User: A binder has to displace water from a protein surface without leaving charges or backbone groups stranded. How does that problem look for this nanobody and its target, a thioredoxin family protein from Actinomycetes?

Target: MRGSDDTGRSDGDGGARSGLAAELGTELGERATLVQFSSAFCAPCRATRRVLDEVAAMVPGVTHVEIDAEARLDLVRRLGVERTPTVLVLDADGRVVRRAAGQPRKADVIAALGAAV

Starting nanobody: QVQLQESGGGLVQPGGSLRLSCAASGFTSGITIMSWVRQAPGEGREWVSSIRVSDGRTWYADSVKGRFTIARDNVKNTLYLLMDSLKSDDTAVYYCAKLDISSSNVIKLYWGQGTQVTVSS

Folding the sequences together gives this model.
């Protein structure tokens, strides 16, 4: 039951945000996090990296995190990642608000950042 | 209530020019990114250009660099897209979008109704 351990604010870190940040081994962006699962020898993954890097540069508080799918099969299985690239858009609390398999269009990434409303 | 209204679209010949306008309401105390996004029939949305209101920094898609200019009139709160050297590939409905990030970190995205640009020989 998660409800008992989500209420604490202990050290001013992002501990109440989401367990996904801990599993990723990274801190969430203040406003959103663009998580990309990639593999070796993947041209669409390189194209996706360029798109996500630019969106993160454009919108302050948005970060791009790239996960090597071959090194994190635990996450791949648990999150149901079936192909690379796969992109997850996380809100400030670490909740997945959008998911896309394959290379996303930049317009769709920008639109996903507005999904909080 | 935020409202976005585009205008200035029309039919032009290749090599021609158009200026699109987007009348926008409101300004938040946070961050605003204004963008042009286009969509041709049967295609996905294609991002064209953005401007960050706070510092005036701009970004352009490679397909339009050197031909299109994004600009904003802060007094009128109006976004422009100056399109020169138009090609048939530029035919699309052009949408104005406004991404607001409030001081409380709430992100809101607003879209206009779109204006049709048709480049035809």
């Amino acid at each position: 039951m998660r409800g008992s351990d989500d209420t604490g604010r202990s050290d001013g870190d992002g501990g109440a945000r989401s367990g996904l940040a801990a599993e990723l081994g990274t801190e969430l962006g203040e406003r959103a996090t663009l998580v990309q699962f990639s593999s070796a020898f993947c041209a669409p993954c390189r194209a996706t990296r360029r798109v996500l890097d630019e969106v993160a540069a454009m919108v302050p508080g948005v970060t791009h995190v790239e996960i090597d799918a071959e090194a994190r099969l635990d996450l791949v299985r648990r999150l149901g990642v079936e192909r690379t690239p796969t992109v997850l858009v996380l809100d400030a609390d670490g909740r997945v608000v959008r998911r896309a398999a394959g290379q996303p269009r930049k317009a769709d990434v920008i639109a996903a950042l507005g999904a909080a409303v | 209530q935020v409202q976005l209204q585009e205008s200035g679209g029309g039919l032009v010949q290749p090599g021609g020019s158009l200026r699109l306008s987007c009348a926008a309401s409101g300004f938040t105390s946070g961050i605003t990114i204004m963008s042009w996004v286009r969509q041709a029939p049967g295609e996905g949305r294609e991002w064209v250009s953005s401007i960050r209101v706070s510092d005036g920094r701009t970004w352009y898609a490679d397909s339009v660099k050197g031909r299109f200019t994004i600009a904003r009139d802060n007094v009128k709160n109006t976004l422009y897209l100056l399109m020169d050297s138009l090609k048939s590939d530029d035919t699309a409905v052009y949408y104005c979008a406004k991404l607001d990030i409030s001081s409380s970190n709430v992100i809101k995205l607003y879209w206009g109704q779109g204006t049709q640009v048709t480049v035809s020989s």

Model: The site spans helices and loops, mixing nonpolar side chains with charged ones. With each chain numbered sequentially, binder Ile33, Trp47, Ser50 and Trp59 gather around target Met58, while CDR3 reaches target Arg31, Val59, Ala111, Leu113 and Gly114. Binder Arg45 forms a salt bridge with target Asp108. All structures and outcomes here are computed, with no experimental confirmation. Each trial compares a substitution in the binder with the parent sequence, the best design so far.

User: Is Lys108Leu, in CDR3, a gain or a loss for binding?

Model: A predicted gain, so it enters the parent sequence. The lysine only grazes target Val117, and the leucine has no stable contact, so the contacts do not explain the improvement.

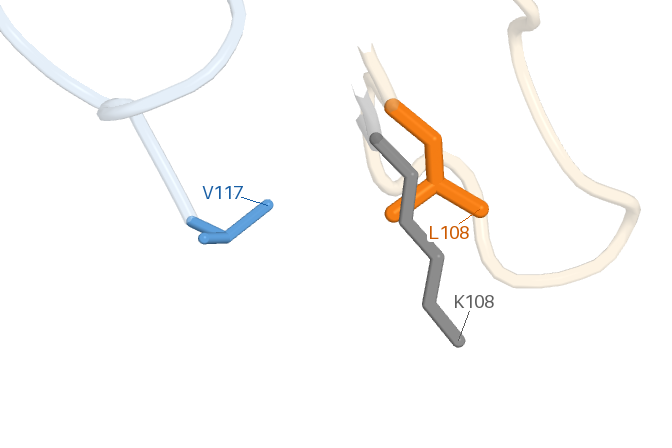
Lys108Leu near target Val117, with the old side chain gray, the new one orange and the target blue. Only one of the repeated predictions is pictured each time, with dashes for its possible hydrogen bonds; the text goes by what most predictions agree on, which may be fewer bonds.

User: Does Leu108Ser improve binding?

Model: No, predicted binding is worse, and leucine stays. Neither residue holds a steady contact with the target. Leucine may help shape the CDR3 loop in a way that small, polar serine cannot.

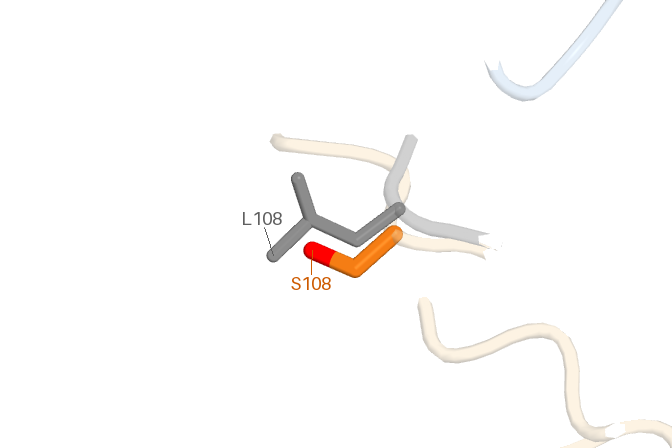
Leu108Ser, with no target residue near enough to draw.

User: Briefly: Leu109Asp, next along CDR3, and binding?

Model: It severely impairs predicted binding. Binder Leu109 rests against target Ala111, whereas the aspartate variant cannot be placed reliably. A carboxylate is costly to strip of water, and an alanine methyl group probably offers nothing in return.

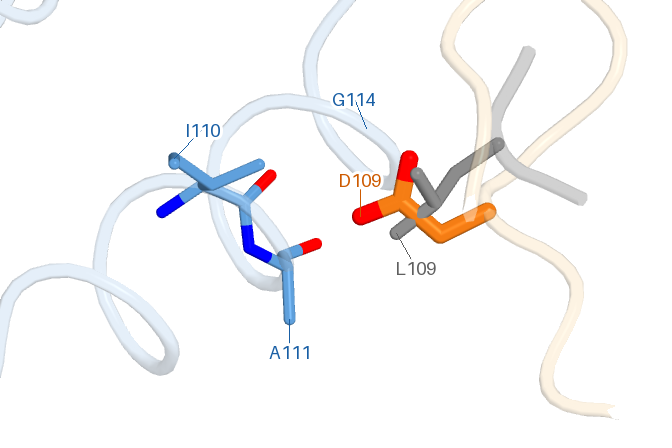
Leu109Asp beside target Ile110, Ala111 and Gly114.

User: Does Ile107Asp, also in CDR3, make this a weaker binder?

Model: Yes, it is predicted to be far weaker. The isoleucine lies against target Arg31, Leu113 and Gly114, and with aspartate no dependable complex emerges. Any attraction to the arginine apparently fails to repay the lost nonpolar packing.

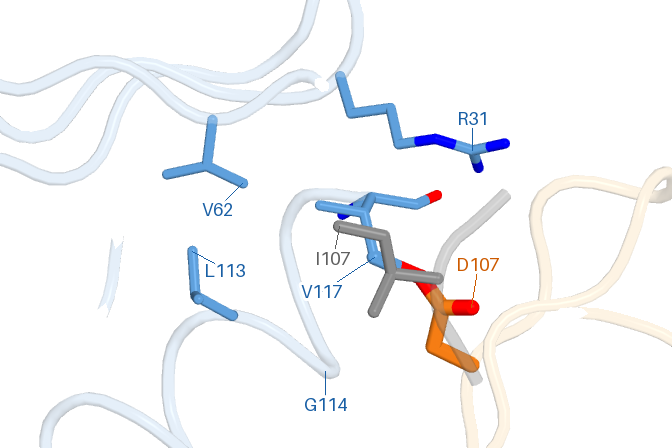
Ile107Asp among target Arg31, Val62, Leu113, Gly114 and Val117.

User: Does Ile33Tyr, in CDR1, hold the target more firmly than the parent sequence does?

Model: No, much less firmly, as modelled. Binder Ile33 touches target Met58 and Val59, while the tyrosine variant has no clear binding position. The large, rigid ring may not fit this space.

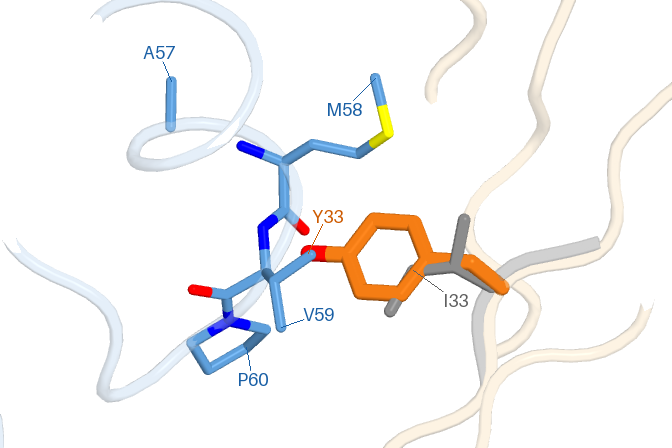
Ile33Tyr laid onto the earlier design's pose, with target Ala57, Met58, Val59 and Pro60.

User: Is Ser50Leu, in CDR2, a gain or a loss?

Model: A large predicted loss. The serine sits against target Met58, and leucine leaves the arrangement of the complex uncertain. Leucine ordinarily suits methionine chemically, so the likelier problem is lack of room.

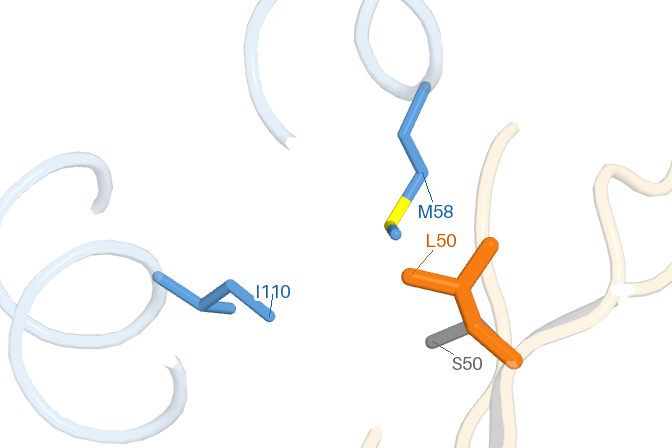
Ser50Leu superimposed on the earlier design's pose, with target Met58 and Ile110.

User: Does Ile33Leu improve binding?

Model: Yes, by prediction, and it joins Lys108Leu in the parent sequence. Leucine keeps the contact with target Met58 but gives up Val59. Binder Ile31 also leaves target Pro60, and binder Arg52 loses its hydrogen bond to the target Met58 backbone. Those losses do not explain a gain, though moving the side chain's branch point may ease the fit.

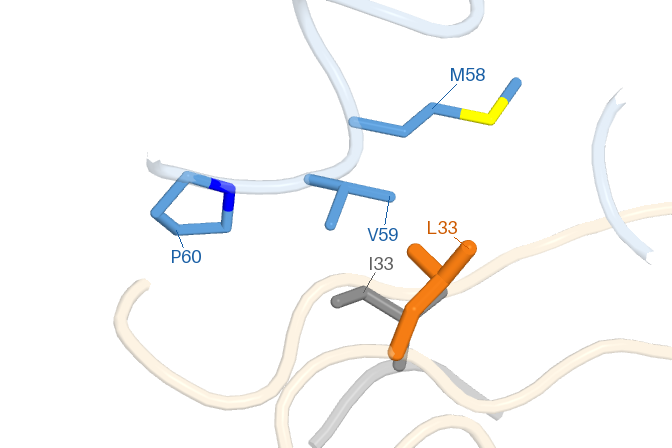
Ile33Leu beside target Met58, Val59 and Pro60.

User: Briefly: Ile101Gln, in CDR3, and binding?

Model: Little predicted effect, so isoleucine stays. It leans on target Arg31, whereas glutamine hydrogen-bonds to that residue through its own backbone and also bonds to the target Pro60 backbone. Meanwhile, binder Asn105 loses its hydrogen bond to target Arg31. The new bonds may merely offset what is given up.

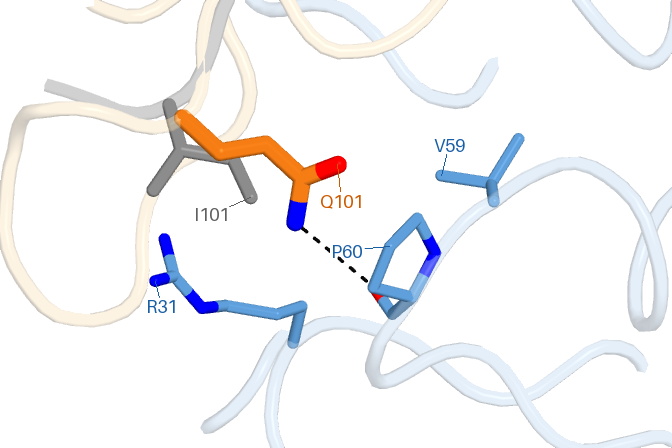
Ile101Gln with target Arg31, Val59 and Pro60.

User: Does the reversion Leu108Lys make this a weaker binder?

Model: Yes, weaker in the prediction. In the current parent sequence, Leu108 does touch target Val117, and lysine drops that contact. Binder Ser50, Leu109 and Tyr110 also let go of target Met58, Gly114 and Val117, respectively. Binder Ile31, Arg52 and Ile101 regain contacts along target Met58 to Pro60, apparently without compensating.

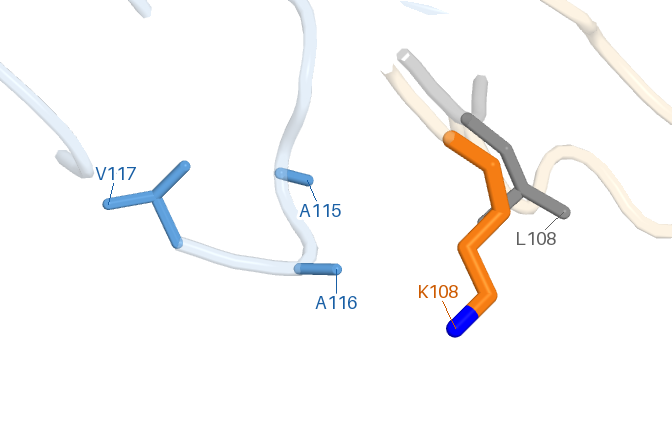
Leu108Lys near target Ala115, Ala116 and Val117.

User: Does Leu108Asp leave the target more firmly bound?

Model: No, less firmly, as computed. Aspartate also loses target Val117, although binder Leu99 picks up target Leu113. With serine and both charges trailing leucine, this position seems to prefer a nonpolar side chain.

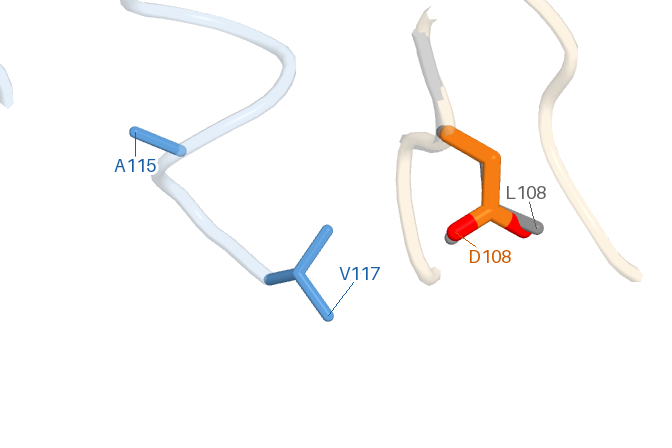
Leu108Asp near target Ala115 and Val117.

User: Is Arg52Glu, in CDR2, a gain or a loss?

Model: A heavy loss in predicted binding. The arginine donates a hydrogen bond to the backbone of target Ala57, and the glutamate variant finds no convincing placement. Glutamate cannot donate that bond, and its charge probably sits poorly beside a carbonyl oxygen.

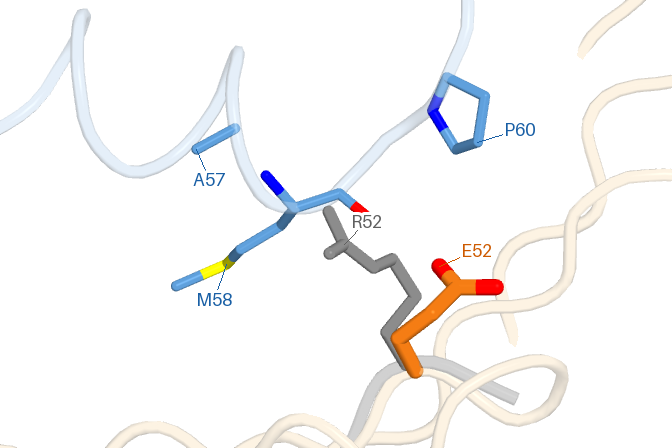
Arg52Glu laid onto the earlier design's pose, with target Ala57, Met58 and Pro60.

User: Does Ile107Gly improve binding?

Model: No, it makes modelled binding worse. Packing against target Arg31 and Leu113 disappears, and a hydrogen bond between backbones shifts from target Ala115 to Val117. Binder Ile31, Arg52 and Ile101 gain contacts, but binder Leu109 and Tyr110 lose target Gly114 and Val117. Glycine probably leaves a gap and loosens the loop.

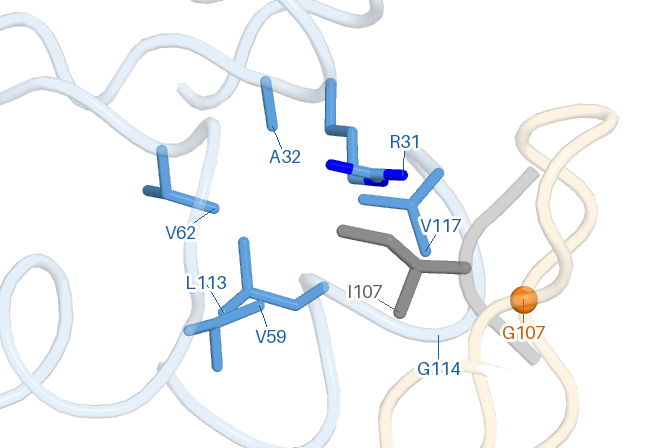
Ile107Gly amid target residues including Arg31, Val59, Val62, Leu113 and Val117.

User: Briefly: Leu99Gly, in CDR3, and binding?

Model: It is expected to impair binding greatly. In the parent sequence, Leu99 meets target Ile110, and without its side chain the complex is poorly defined. The leucine may both cover nonpolar surface and brace the base of CDR3.

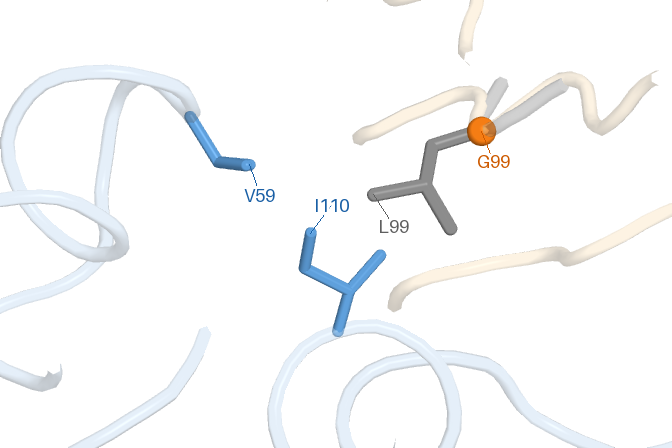
Leu99Gly superimposed on the earlier design's pose, with target Val59 and Ile110.

User: Does Ile107Tyr make this a weaker binder?

Model: It is predicted to be stronger, in fact, and the parent sequence takes it up. Tyrosine keeps target Arg31 and Leu113, adds Val59 and Val62, and hydrogen-bonds to the Pro60 backbone, while this position's backbone bond to target Ala115 goes. Its ring plausibly fills the nonpolar space better, with the hydroxyl finding a polar partner.

The surroundings shift too. Binder Arg52 gains target Pro60 and binder Leu99 gains target Val59, while binder Trp47 loses target Met58 and Ile110, and binder Ser50 eases away from that methionine.

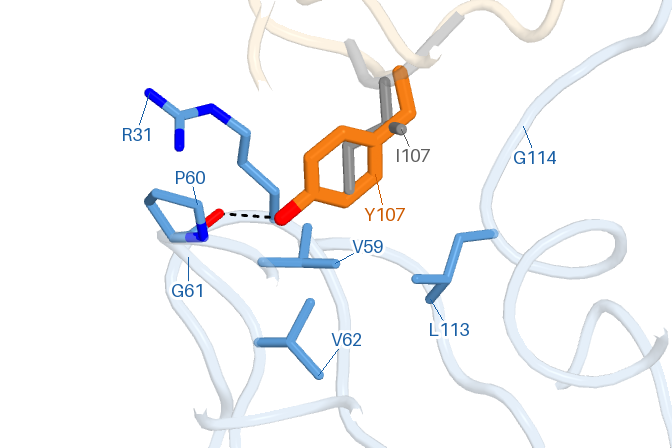
Ile107Tyr amid target residues including Arg31, Val59, Pro60, Val62 and Leu113.

User: Does Leu109Glu hold the target more firmly than this new parent sequence does?

Model: No, far less firmly, by prediction. Binder Leu109 now contacts target Ala111 and Gly114, and its backbone hydrogen-bonds to those of target Ala115 and Val117. Glutamate retains only Ala111. Binder Asn105 and Tyr110 also lose their packing against target Arg31 and Val117, suggesting that the charge unsettles neighbouring parts of CDR3.

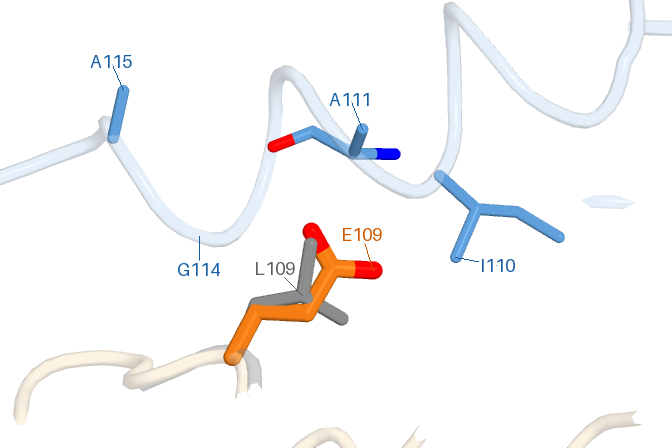
Leu109Glu beside target Ile110, Ala111, Gly114 and Ala115.

User: Is the opposite charge, Leu109Lys, a gain or a loss?

Model: A large computed loss. Lysine likewise keeps only target Ala111. Binder Trp47 recovers target Met58 and Ile110, but binder Asn105 and Tyr107 both part from target Arg31. Since aspartate, glutamate and lysine all fare badly, this spot appears to reject charge of either sign.

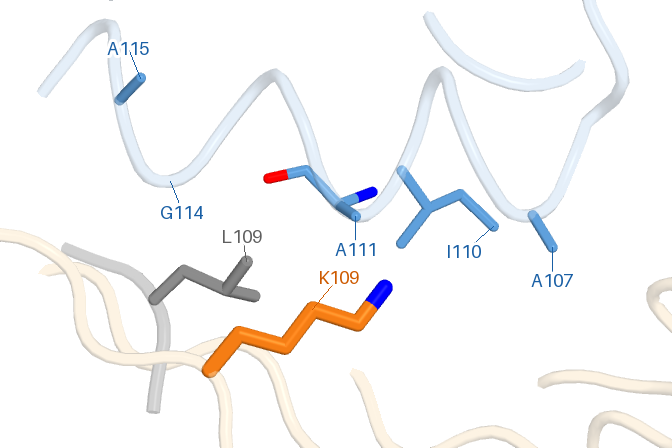
Leu109Lys beside target Ala107, Ile110, Ala111, Gly114 and Ala115.

User: Does Arg52Tyr improve binding?

Model: No, predicted binding is worse. Tyrosine preserves the contact with target Pro60 but lacks the hydrogen bond to the target Ala57 backbone. Target Met58 also trades binder Leu33 for Trp47. Together with the glutamate result, this suggests that arginine's long reach as a hydrogen bond donor matters.

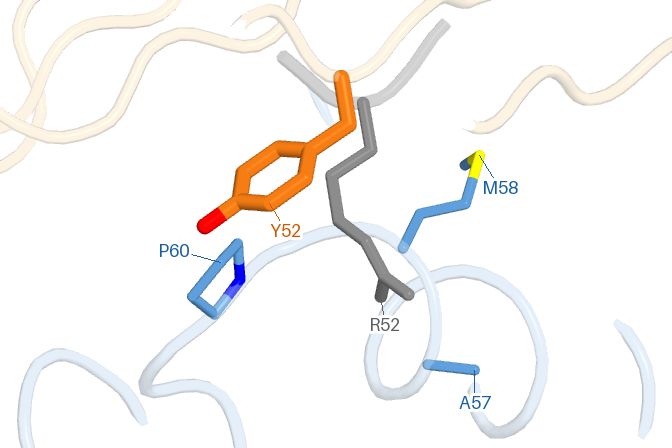
Arg52Tyr with target Ala57, Met58 and Pro60.

User: Briefly: Ser50Trp and binding?

Model: It sharply impairs modelled binding. The serine now only brushes target Met58, yet with tryptophan no trustworthy arrangement appears. As with leucine, crowding is the likely cause: a light contact need not mean there is room to grow.

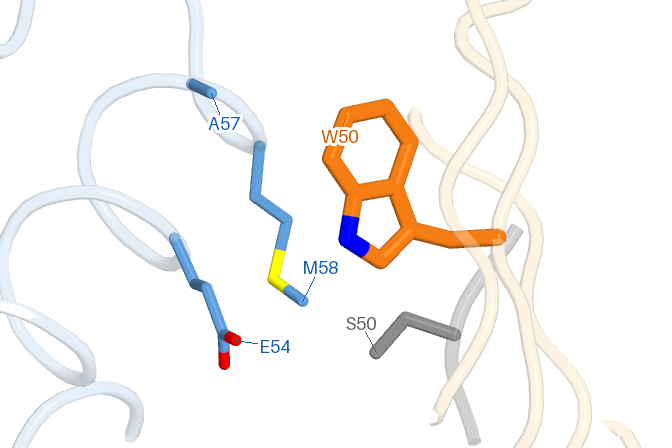
Ser50Trp near target Glu54, Ala57 and Met58.

User: Does Asn105Asp, in CDR3, make this a weaker binder?

Model: Not weaker, just about equivalent in the prediction, so asparagine stays. Both residues lie against target Arg31, and aspartate turns the hydrogen bond with it into a salt bridge. It also brings negative charge close to target Glu30, which may cancel the benefit.

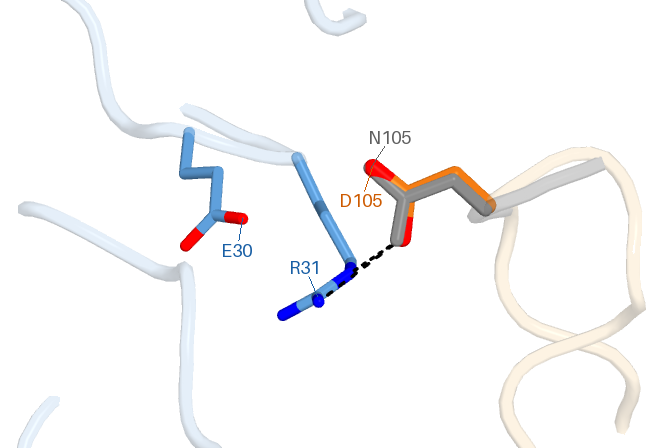
Asn105Asp with target Glu30 and Arg31.

User: Which design is best overall?

Model: The one carrying Ile33Leu/Ile107Tyr/Lys108Leu. It is predicted to bind far better than the starting nanobody, and its interface is modelled with confidence.

Final sequence: QVQLQESGGGLVQPGGSLRLSCAASGFTSGITLMSWVRQAPGEGREWVSSIRVSDGRTWYADSVKGRFTIARDNVKNTLYLLMDSLKSDDTAVYYCAKLDISSSNVYLLYWGQGTQVTVSS

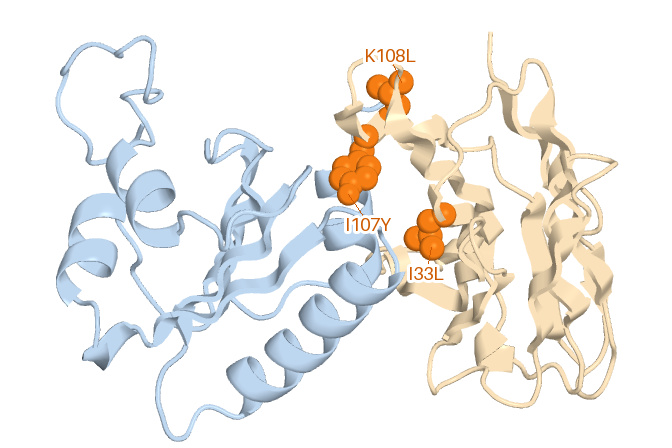
The whole final complex, with the target pale blue, the binder pale orange and the side chains that differ from the start as orange spheres.

User: What does this target want from a binder?

Model: The predictions favor a largely nonpolar CDR3 face with well-placed hydrogen bonds to the target's backbone. Binder Tyr107 supplies both, spanning target Arg31, Val59, Val62 and Leu113 while bonding to Pro60. Leucine is the preferred residue of those tried at binder positions 99, 108 and 109, with the backbone of Leu109 pairing with the end of the target chain.

Around target Met58, fit seems to count for more than bulk: the binder does best with leucine at 33, small serine at 50 and arginine at 52 to reach the target Ala57 backbone. Binder Val37, Arg45, Trp47 and Trp59 also make contacts, though no trial tests their importance. Extra polar interactions from binder positions 101 and 105 bring no clear predicted gain.

The things to avoid in the binder are charge at 108 or 109, serine at 108, aspartate at 107, glycine at 99 or 107, tyrosine at 33, large side chains at 50, and giving up the arginine at 52.